# Nanobody edits against a Glomeraceae lectin/glucanase domain protein

The target is a concanavalin A-like lectin/glucanase domain-containing protein from Glomeraceae.

Target sequence: MKKFFVKEFYEIISEPIKLKEKQCITVQHVELPEVDDELSVTLRIKLKSHYSDWATIFRKGGGNERERLVRTPGLFLHANNSKLYPRFTGNWNDNVGINTVGDRLLLNKWYHITYTLSDTEKRMDIFINGVWTAFYAIENVQMHRVKFNDKQLDIGWCVDGEIRHDFS

Starting nanobody, with both chains numbered sequentially rather than by an antibody scheme: EVQLQESGGGLVQAGGSLRLSCAASGSLFNVNYSGWYRQAPGKQREVVAVITNRGRIFYVDSVKGRFTISRDNAKNTVYLQMNSLKPEDTAVYYCNVGFGDDDNREEWGKGTLVTVSS

Backbone model:
């Protein structure tokens, strides 16, 4: 069983999206650990503002989030309140997960977030600052499978479909 | 919709036991999972225990071996047996259920206070 880690932004850097280009960190599939049935993503994040629309923290599933979509793994922020919206794609539904996790993220505070997803244990878990904060159980375990993918991992503000956010 | 009501909270001395109950107004047969969360003053709400529709059970590490989650489908009730209680277990305990649909809709109880005195 193998896991991979997303590179963290340790620096309080909020870099605006340049003009016509997406502003995000893209990690190609081949640069990541192989994933069989499980993955884990750990990051540290500090918000400087709440975005008035949905925001992406990370998404593995290609460059266009509007298409018939894979988002395994995917972690987003709800518009305005910055509550975590963790997601993945299953063979039964392309957007599965937890609608909201705990309280909204506060501005100017560091959060350590761990997202774990296991097709073996049929579960997704969210830990905030080491606290087990949310749980999603995959049922119908003989039929329902997590769909992993060979697409790139995008971290941060990727302007493909009008998603923007600040990371600090 | 399912409405949930917790009972069984109260004041107990360290080392004591309590049993929390979560009664559902409708059938729990079709929920994806039932669980217990807790929130101490000034802290994040944390998952304590989860039991899935097929009987899979998960606990937070700090309660393993002390707490037991169970479900009685005939009574539409979820239980949390809490043994060897510590002052650190002091919190409001919430029952919840998740339906496992697209948005993982959840229903929550109002909470019951557990206070463990030293």
């Amino acid at each position: 069983m193998k896991k991979f880690f997303v590179k963290e932004f340790y620096e309080i850097i909020s870099e605006p999206i340049k003009l016509k280009e997406k502003q995000c960190i893209t990690v190609q599939h081949v640069e990541l650990p192989e994933v069989d049935d499980e993955l884990s993503v750990t990051l540290r994040i500090k918000l400087k503002s709440h975005y008035s629309d949905w925001a992406t923290i990370f998404r593995k599933g290609g460059g266009n989030e509007r298409e018939r979509l894979v988002r395994t793994p995917g972690l987003f922020l709800h518009a305005n309140n910055s509550k975590l919206y963790p997601r993945f794609t299953g063979n039964w539904n392309d957007n599965v997960g937890i609608n909201t996790v705990g309280d909204r993220l506060l501005l100017n505070k560091w959060y350590h977030i761990t997202y774990t997803l296991s097709d073996t244990e049929k579960r997704m878990d969210i830990f905030i600052n080491g606290v087990w904060t949310a749980f999603y159980a995959i049922e119908n375990v003989q039929m329902h499978r997590v769909k992993f993918n060979d697409k790139q991992l995008d971290i941060g503000w990727c302007v493909d479909g009008e998603i923007r956010h600040d990371f600090s | 919709e399912v409405q949930l009501q917790e009972s069984g909270g109260g004041l107990v001395q360290a080392g004591g036991s309590l049993r929390l109950s979560c009664a559902a107004s409708g059938s729990l047969f079709n929920v994806n999972y039932s669980g217990w969360y807790r929130q101490a003053p000034g802290k994040q709400r944390e998952v304590v225990a989860v039991i899935t529709n097929r009987g899979r059970i998960f606990y937070v590490d700090s309660v393993k071996g002390r707490f037991t989650i169970s479900r009685d489908n005939a009574k539409n009730t979820v239980y949390l047996q809490m043994n060897s209680l510590k002052p650190e277990d002091t919190a409001v305990y919430y029952c919840n259920v998740g339906f496992g649909d697209d948005d993982n809709r959840e229903e929550w109880g109002k909470g019951t206070l557990v206070t463990v005195s030293s």

Every structure and outcome here is a model's prediction, untested by experiment.

## 1. R56Y

Compared with the starting design, does R56->Y improve binding? No, predicted binding declines sharply. In the binder's CDR2, R56 hydrogen-bonds to the backbone of target E121, K122 and I138, while tyrosine finds no lasting contact. CDR3 also loses bonds to target Y136 and R87, though it gains one to N99. A stiff, neutral ring probably suits this spot less than a flexible, positive side chain.

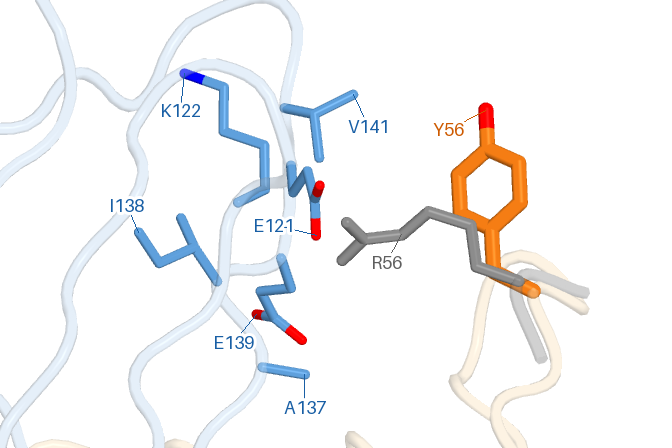
R56->Y, with the old side chain gray, the new one orange, and target residues including E121, K122 and I138 blue. Only one of the repeated predictions is pictured each time, with dashes for its possible hydrogen bonds; the text follows the consensus of the predictions, so the two can differ.

## 2. N53K and G100F

Would I regret ordering N53->K with G100->F? Probably; modelled binding gets much worse. CDR2 position 53 only grazes target E139 either way. In CDR3, phenylalanine loses glycine's backbone bond to target Y136, and the binder's N32 and D102 lose contacts too. The bulky ring may distort the loop, but neither edit is tried alone.

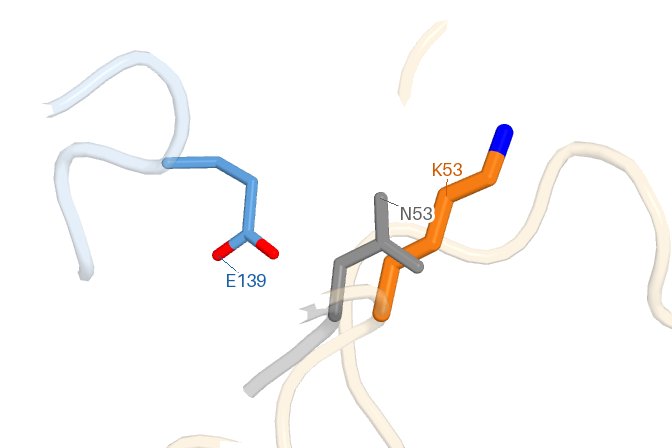
N53->K beside target E139.

## 3. D103G

What happens to binding if I introduce D103->G? Predicted binding increases, and this mutant becomes the running best. The CDR3 aspartate only brushes target R87, G97 and N99, and glycine makes no stable contact. However, the binder's R54, D102 and N104 gain hydrogen bonds to target E139, W92 and N99, respectively, while its N32 and Q44 lose contacts. Glycine's flexibility may let its neighbors settle.

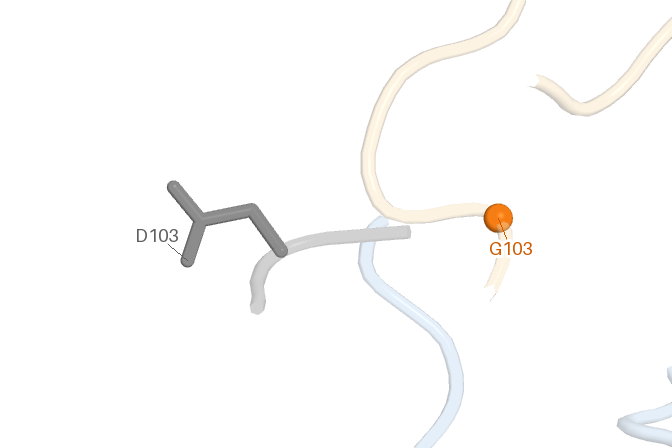
D103->G, with the old binder laid onto the new pose and no target residue near enough to draw.

## 4. D102P

Which binds more strongly, D102->P or the running best? The running best is predicted to be stronger. The binder's D102, in CDR3, hydrogen-bonds to target W92, N93 and Y136. Proline holds none of these, and the recently gained bonds from binder R54 and N104 disappear. Its rigid ring and lack of a backbone NH probably disfavor the loop shape needed here.

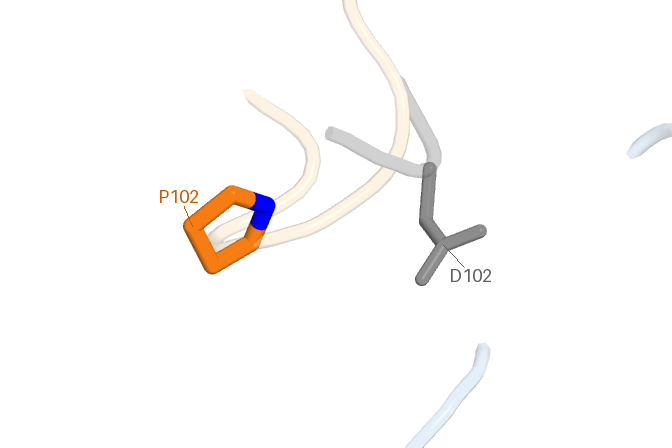
D102->P, with the old binder laid onto the new pose and no target residue within drawing range.

## 5. N53S and G98Q

Do N53->S and G98->Q make the binder less sticky? No, it is predicted to become stickier, and both edits carry forward. Where asparagine only grazed target E139, serine bonds to it through both backbone and hydroxyl. Q98, in CDR3, lightly touches target Y136, and the binder's N32 regains its bond to target A137. A small donor plausibly suits the acidic E139, though the gain belongs to the pair.

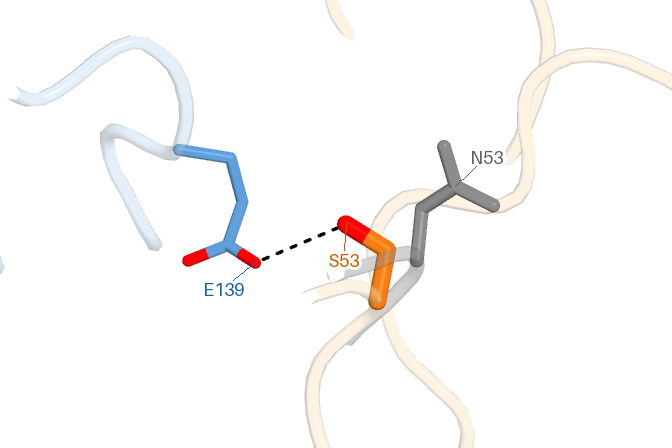
N53->S beside target E139.

## 6. S53D and Y59N

Are S53->D and Y59->N tolerated without loss of affinity? No, computed affinity falls. Aspartate replaces serine's two bonds with a negative charge close to target E139, and the binder's T52 stops packing there. CDR2 position 59 only skims target W132 in either form. Repulsion is the likely cause, although the edits are not separated.

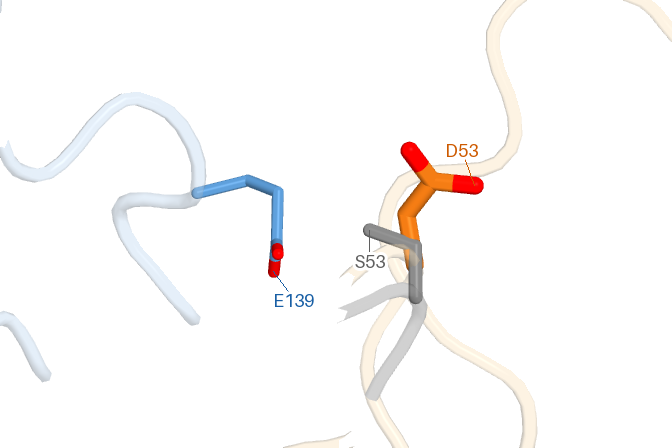
S53->D beside target E139.

## 7. R54Y and F58P

Does R54->Y with F58->P improve on the running best? No, predicted binding declines steeply. Beforehand, CDR2's R54 bonds to and rests against target E139, and F58 lies against target R123. The mutant has no reliable pose, so its contacts cannot explain the result. Proline may disrupt the binder's local backbone.

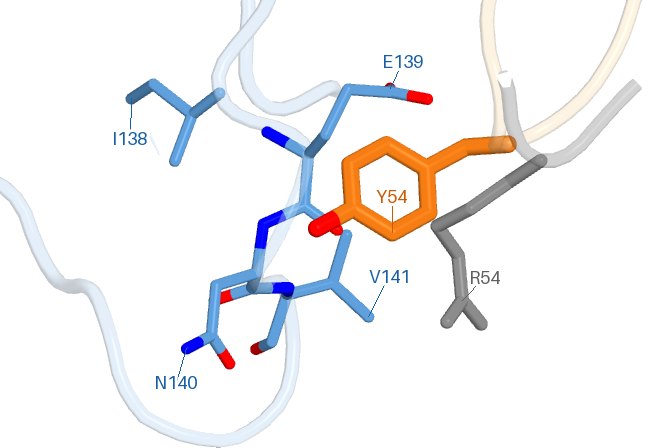
R54->Y near target I138, E139, N140 and V141, with the mutant laid onto the earlier pose.

## 8. R56Y and F58Y

Are R56->Y and F58->Y an order I'd regret? Probably; expected binding is far worse. The binder's R56 has three bonds to the target backbone and a salt bridge to target E139, with F58 against target R123. The mutant cannot be placed confidently. Since R56->Y alone is damaging in the starting design, it is the main suspect.

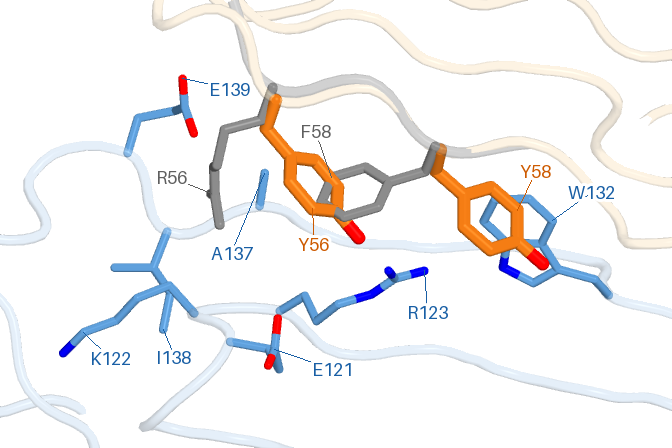
R56->Y and F58->Y near target E121, K122, R123, I138 and E139, with the mutant laid onto the earlier pose.

## 9. Y33R and Y59R

If I introduce Y33->R and Y59->R, what happens? Predicted binding decreases greatly. CDR1's Y33 rests on target F135, and Y59 is at the fringe of target W132. With two arginines, no trustworthy pose emerges. Long, charged side chains may suit these aromatic surfaces poorly, but neither edit can be singled out.

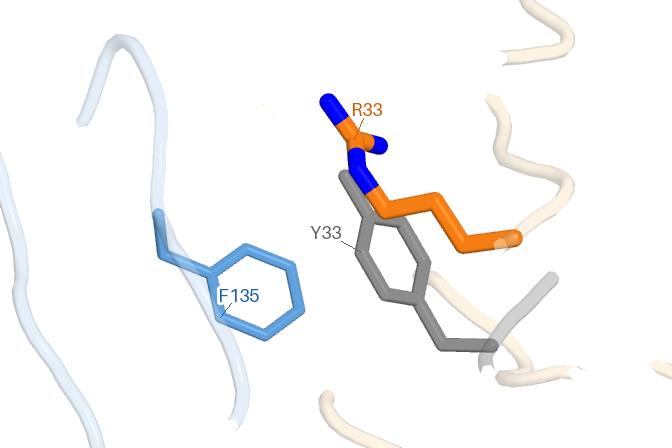
Y33->R beside target F135.

## 10. R105Q

Which ranks higher, R105->Q or the running best? Neither; they look equivalent in the model, so R105 stays. This CDR3 position makes no persistent target contact with either side chain, which probably explains why its charge matters little.

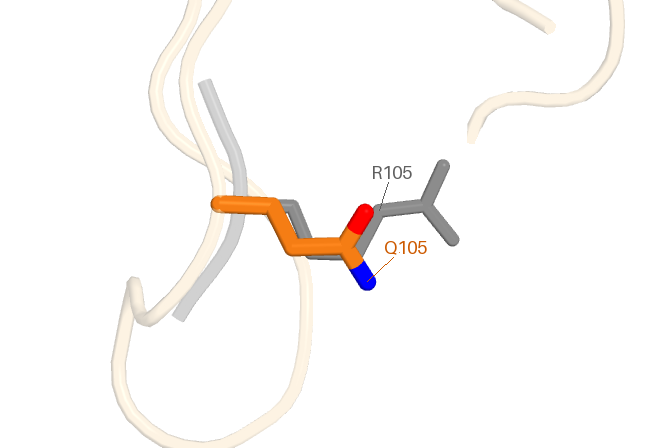
R105->Q, with no target residue close enough to show.

## 11. Y33Q and E106Q

With Y33->Q and E106->Q, does the binder become less sticky? No, it is modelled as stickier, and this mutant becomes the running best. Q33 trades tyrosine's packing against target F135 for hydrogen bonds to the backbone of F135 and A137. In CDR3, Q106 bonds to both backbone and side chain of target T100, where glutamate had no regular contact.

The binder's Q98 and N104 also gain bonds, to target F135 and R87, while R56 loses one to target E121. Glutamine both donates and accepts hydrogen bonds, which likely suits exposed backbone. The two edits share the credit.

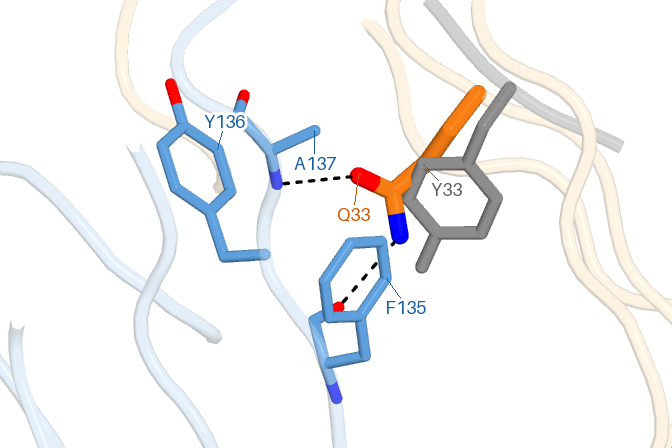
Y33->Q beside target F135, Y136 and A137.

## 12. R56W and Q106Y

Can the binder take R56->W and Q106->Y without losing affinity? No, predicted affinity drops. Tryptophan gives up arginine's bond to target I138 and salt bridge to E139, and merely brushes E121 and V141. Tyrosine exchanges the bonds to target T100 for packing against I98 and N99. The new packing apparently fails to repay the lost polar contacts.

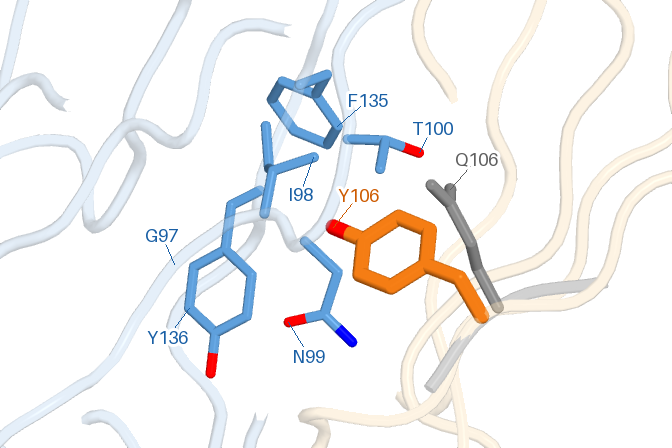
Q106->Y near target I98, N99, T100 and F135.

## 13. N32T and Q106R

Does N32->T with Q106->R bind better than the running best? No, computed binding declines heavily. In CDR1, threonine loses asparagine's bond to the backbone of target A137. R106 leaves target T100 for the backbone of F135, and the binder's Q98 loses its own bond there. Arginine may displace Q98, but either edit could drive the decline.

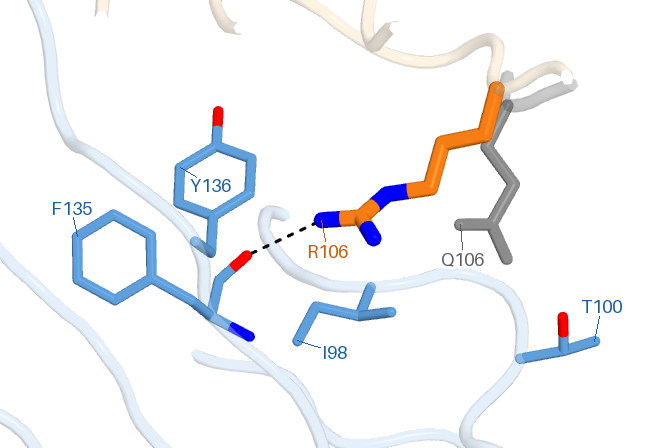
Q106->R near target I98, T100, F135 and Y136.

## 14. D102H

Would I regret D102->H? Not really; predicted binding is essentially unchanged, and aspartate is retained. In this running best, binder D102 uses its backbone to bond to target R87 and G97. Histidine keeps both bonds, adds one to target Y136 and packs against N93 and V96, while the binder's N104 loses its bond to R87. Together with the proline result, this suggests that backbone matters more here than charge.

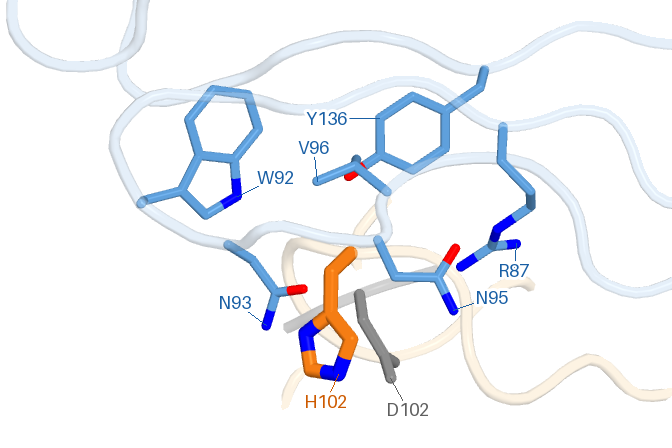
D102->H among target R87, N93, V96 and Y136.

## 15. R56K and F58Y

What do R56->K and F58->Y do to binding? It stays put in the prediction, and neither edit is kept. Y58 packs against target R123 and F135 as phenylalanine does. K56 loses arginine's contacts with target I138 and E139, so those appear dispensable here. Unlike the aromatic replacements, lysine remains flexible and positive, which may be enough near these target glutamates.

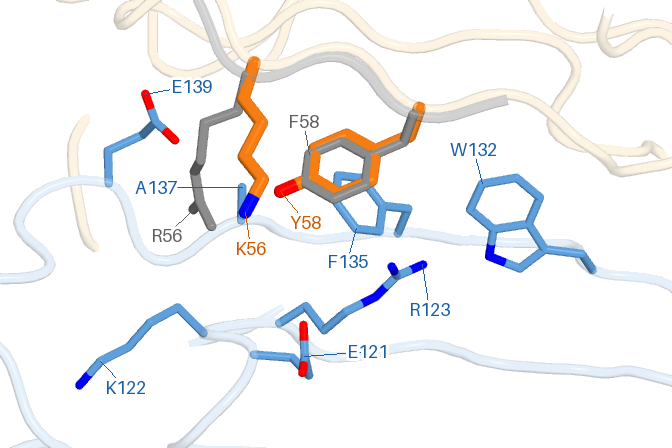
R56->K and F58->Y near target E121, R123, F135 and E139.

## 16. R54H and F58L

How does R54->H with F58->L rank against the running best? They look equivalent in predicted binding, so the running best stands. H54 preserves the backbone bond and packing with target E139 and adds a side-chain bond. L58 keeps contact with target F135 but loses R123. Both positions seem to allow some variation, though opposing effects could cancel.

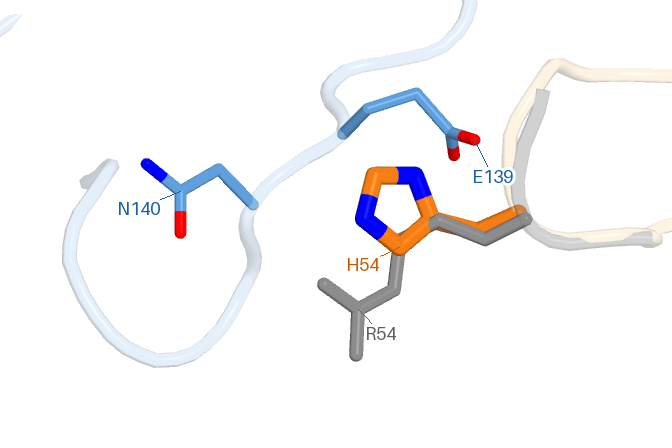
R54->H beside target E139 and N140.

## What this target wants from a binder

The overall best is mutant 11, carrying Y33->Q, N53->S, G98->Q, D103->G and E106->Q. It is predicted to bind far better than the start, with a confidently modelled interface.

Final sequence: EVQLQESGGGLVQAGGSLRLSCAASGSLFNVNQSGWYRQAPGKQREVVAVITSRGRIFYVDSVKGRFTISRDNAKNTVYLQMNSLKPEDTAVYYCNVQFGDDGNRQEWGKGTLVTVSS

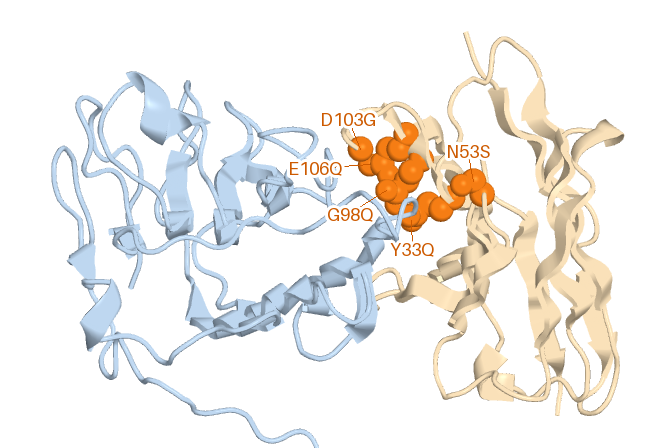
The final complex, with the target pale blue, the binder pale orange and the changed side chains as orange spheres.

The predictions favor a hydrophobic contact along the target strand around W132 to F135. The binder's V47 pairs backbones with W132, V60 packs against W132, and V50 and F58 cover F135. The valines are never varied, while position 58 accepts tyrosine or leucine in paired edits.

Around this, they favor neutral hydrogen-bonding side chains. Binder N32, Q33 and Q98 meet the backbone of target F135 and A137, and Q106 meets target T100. Target E139 is a hub for binder T52, S53, R54 and R56, with a small hydroxyl favored at 53 and a flexible positive residue at 56. In CDR3, glycine at 103 and a backbone at 102 able to hydrogen-bond help engage the target around R87, G97 and N99.

The predictions argue against tyrosine at binder position 56 and proline at 102. Less certainly, because these come in paired edits, they disfavor a negative charge at 53, tryptophan at 56, proline at 58, a bulky ring at 100, arginines at 33 and 59, and replacing N32 or Q106.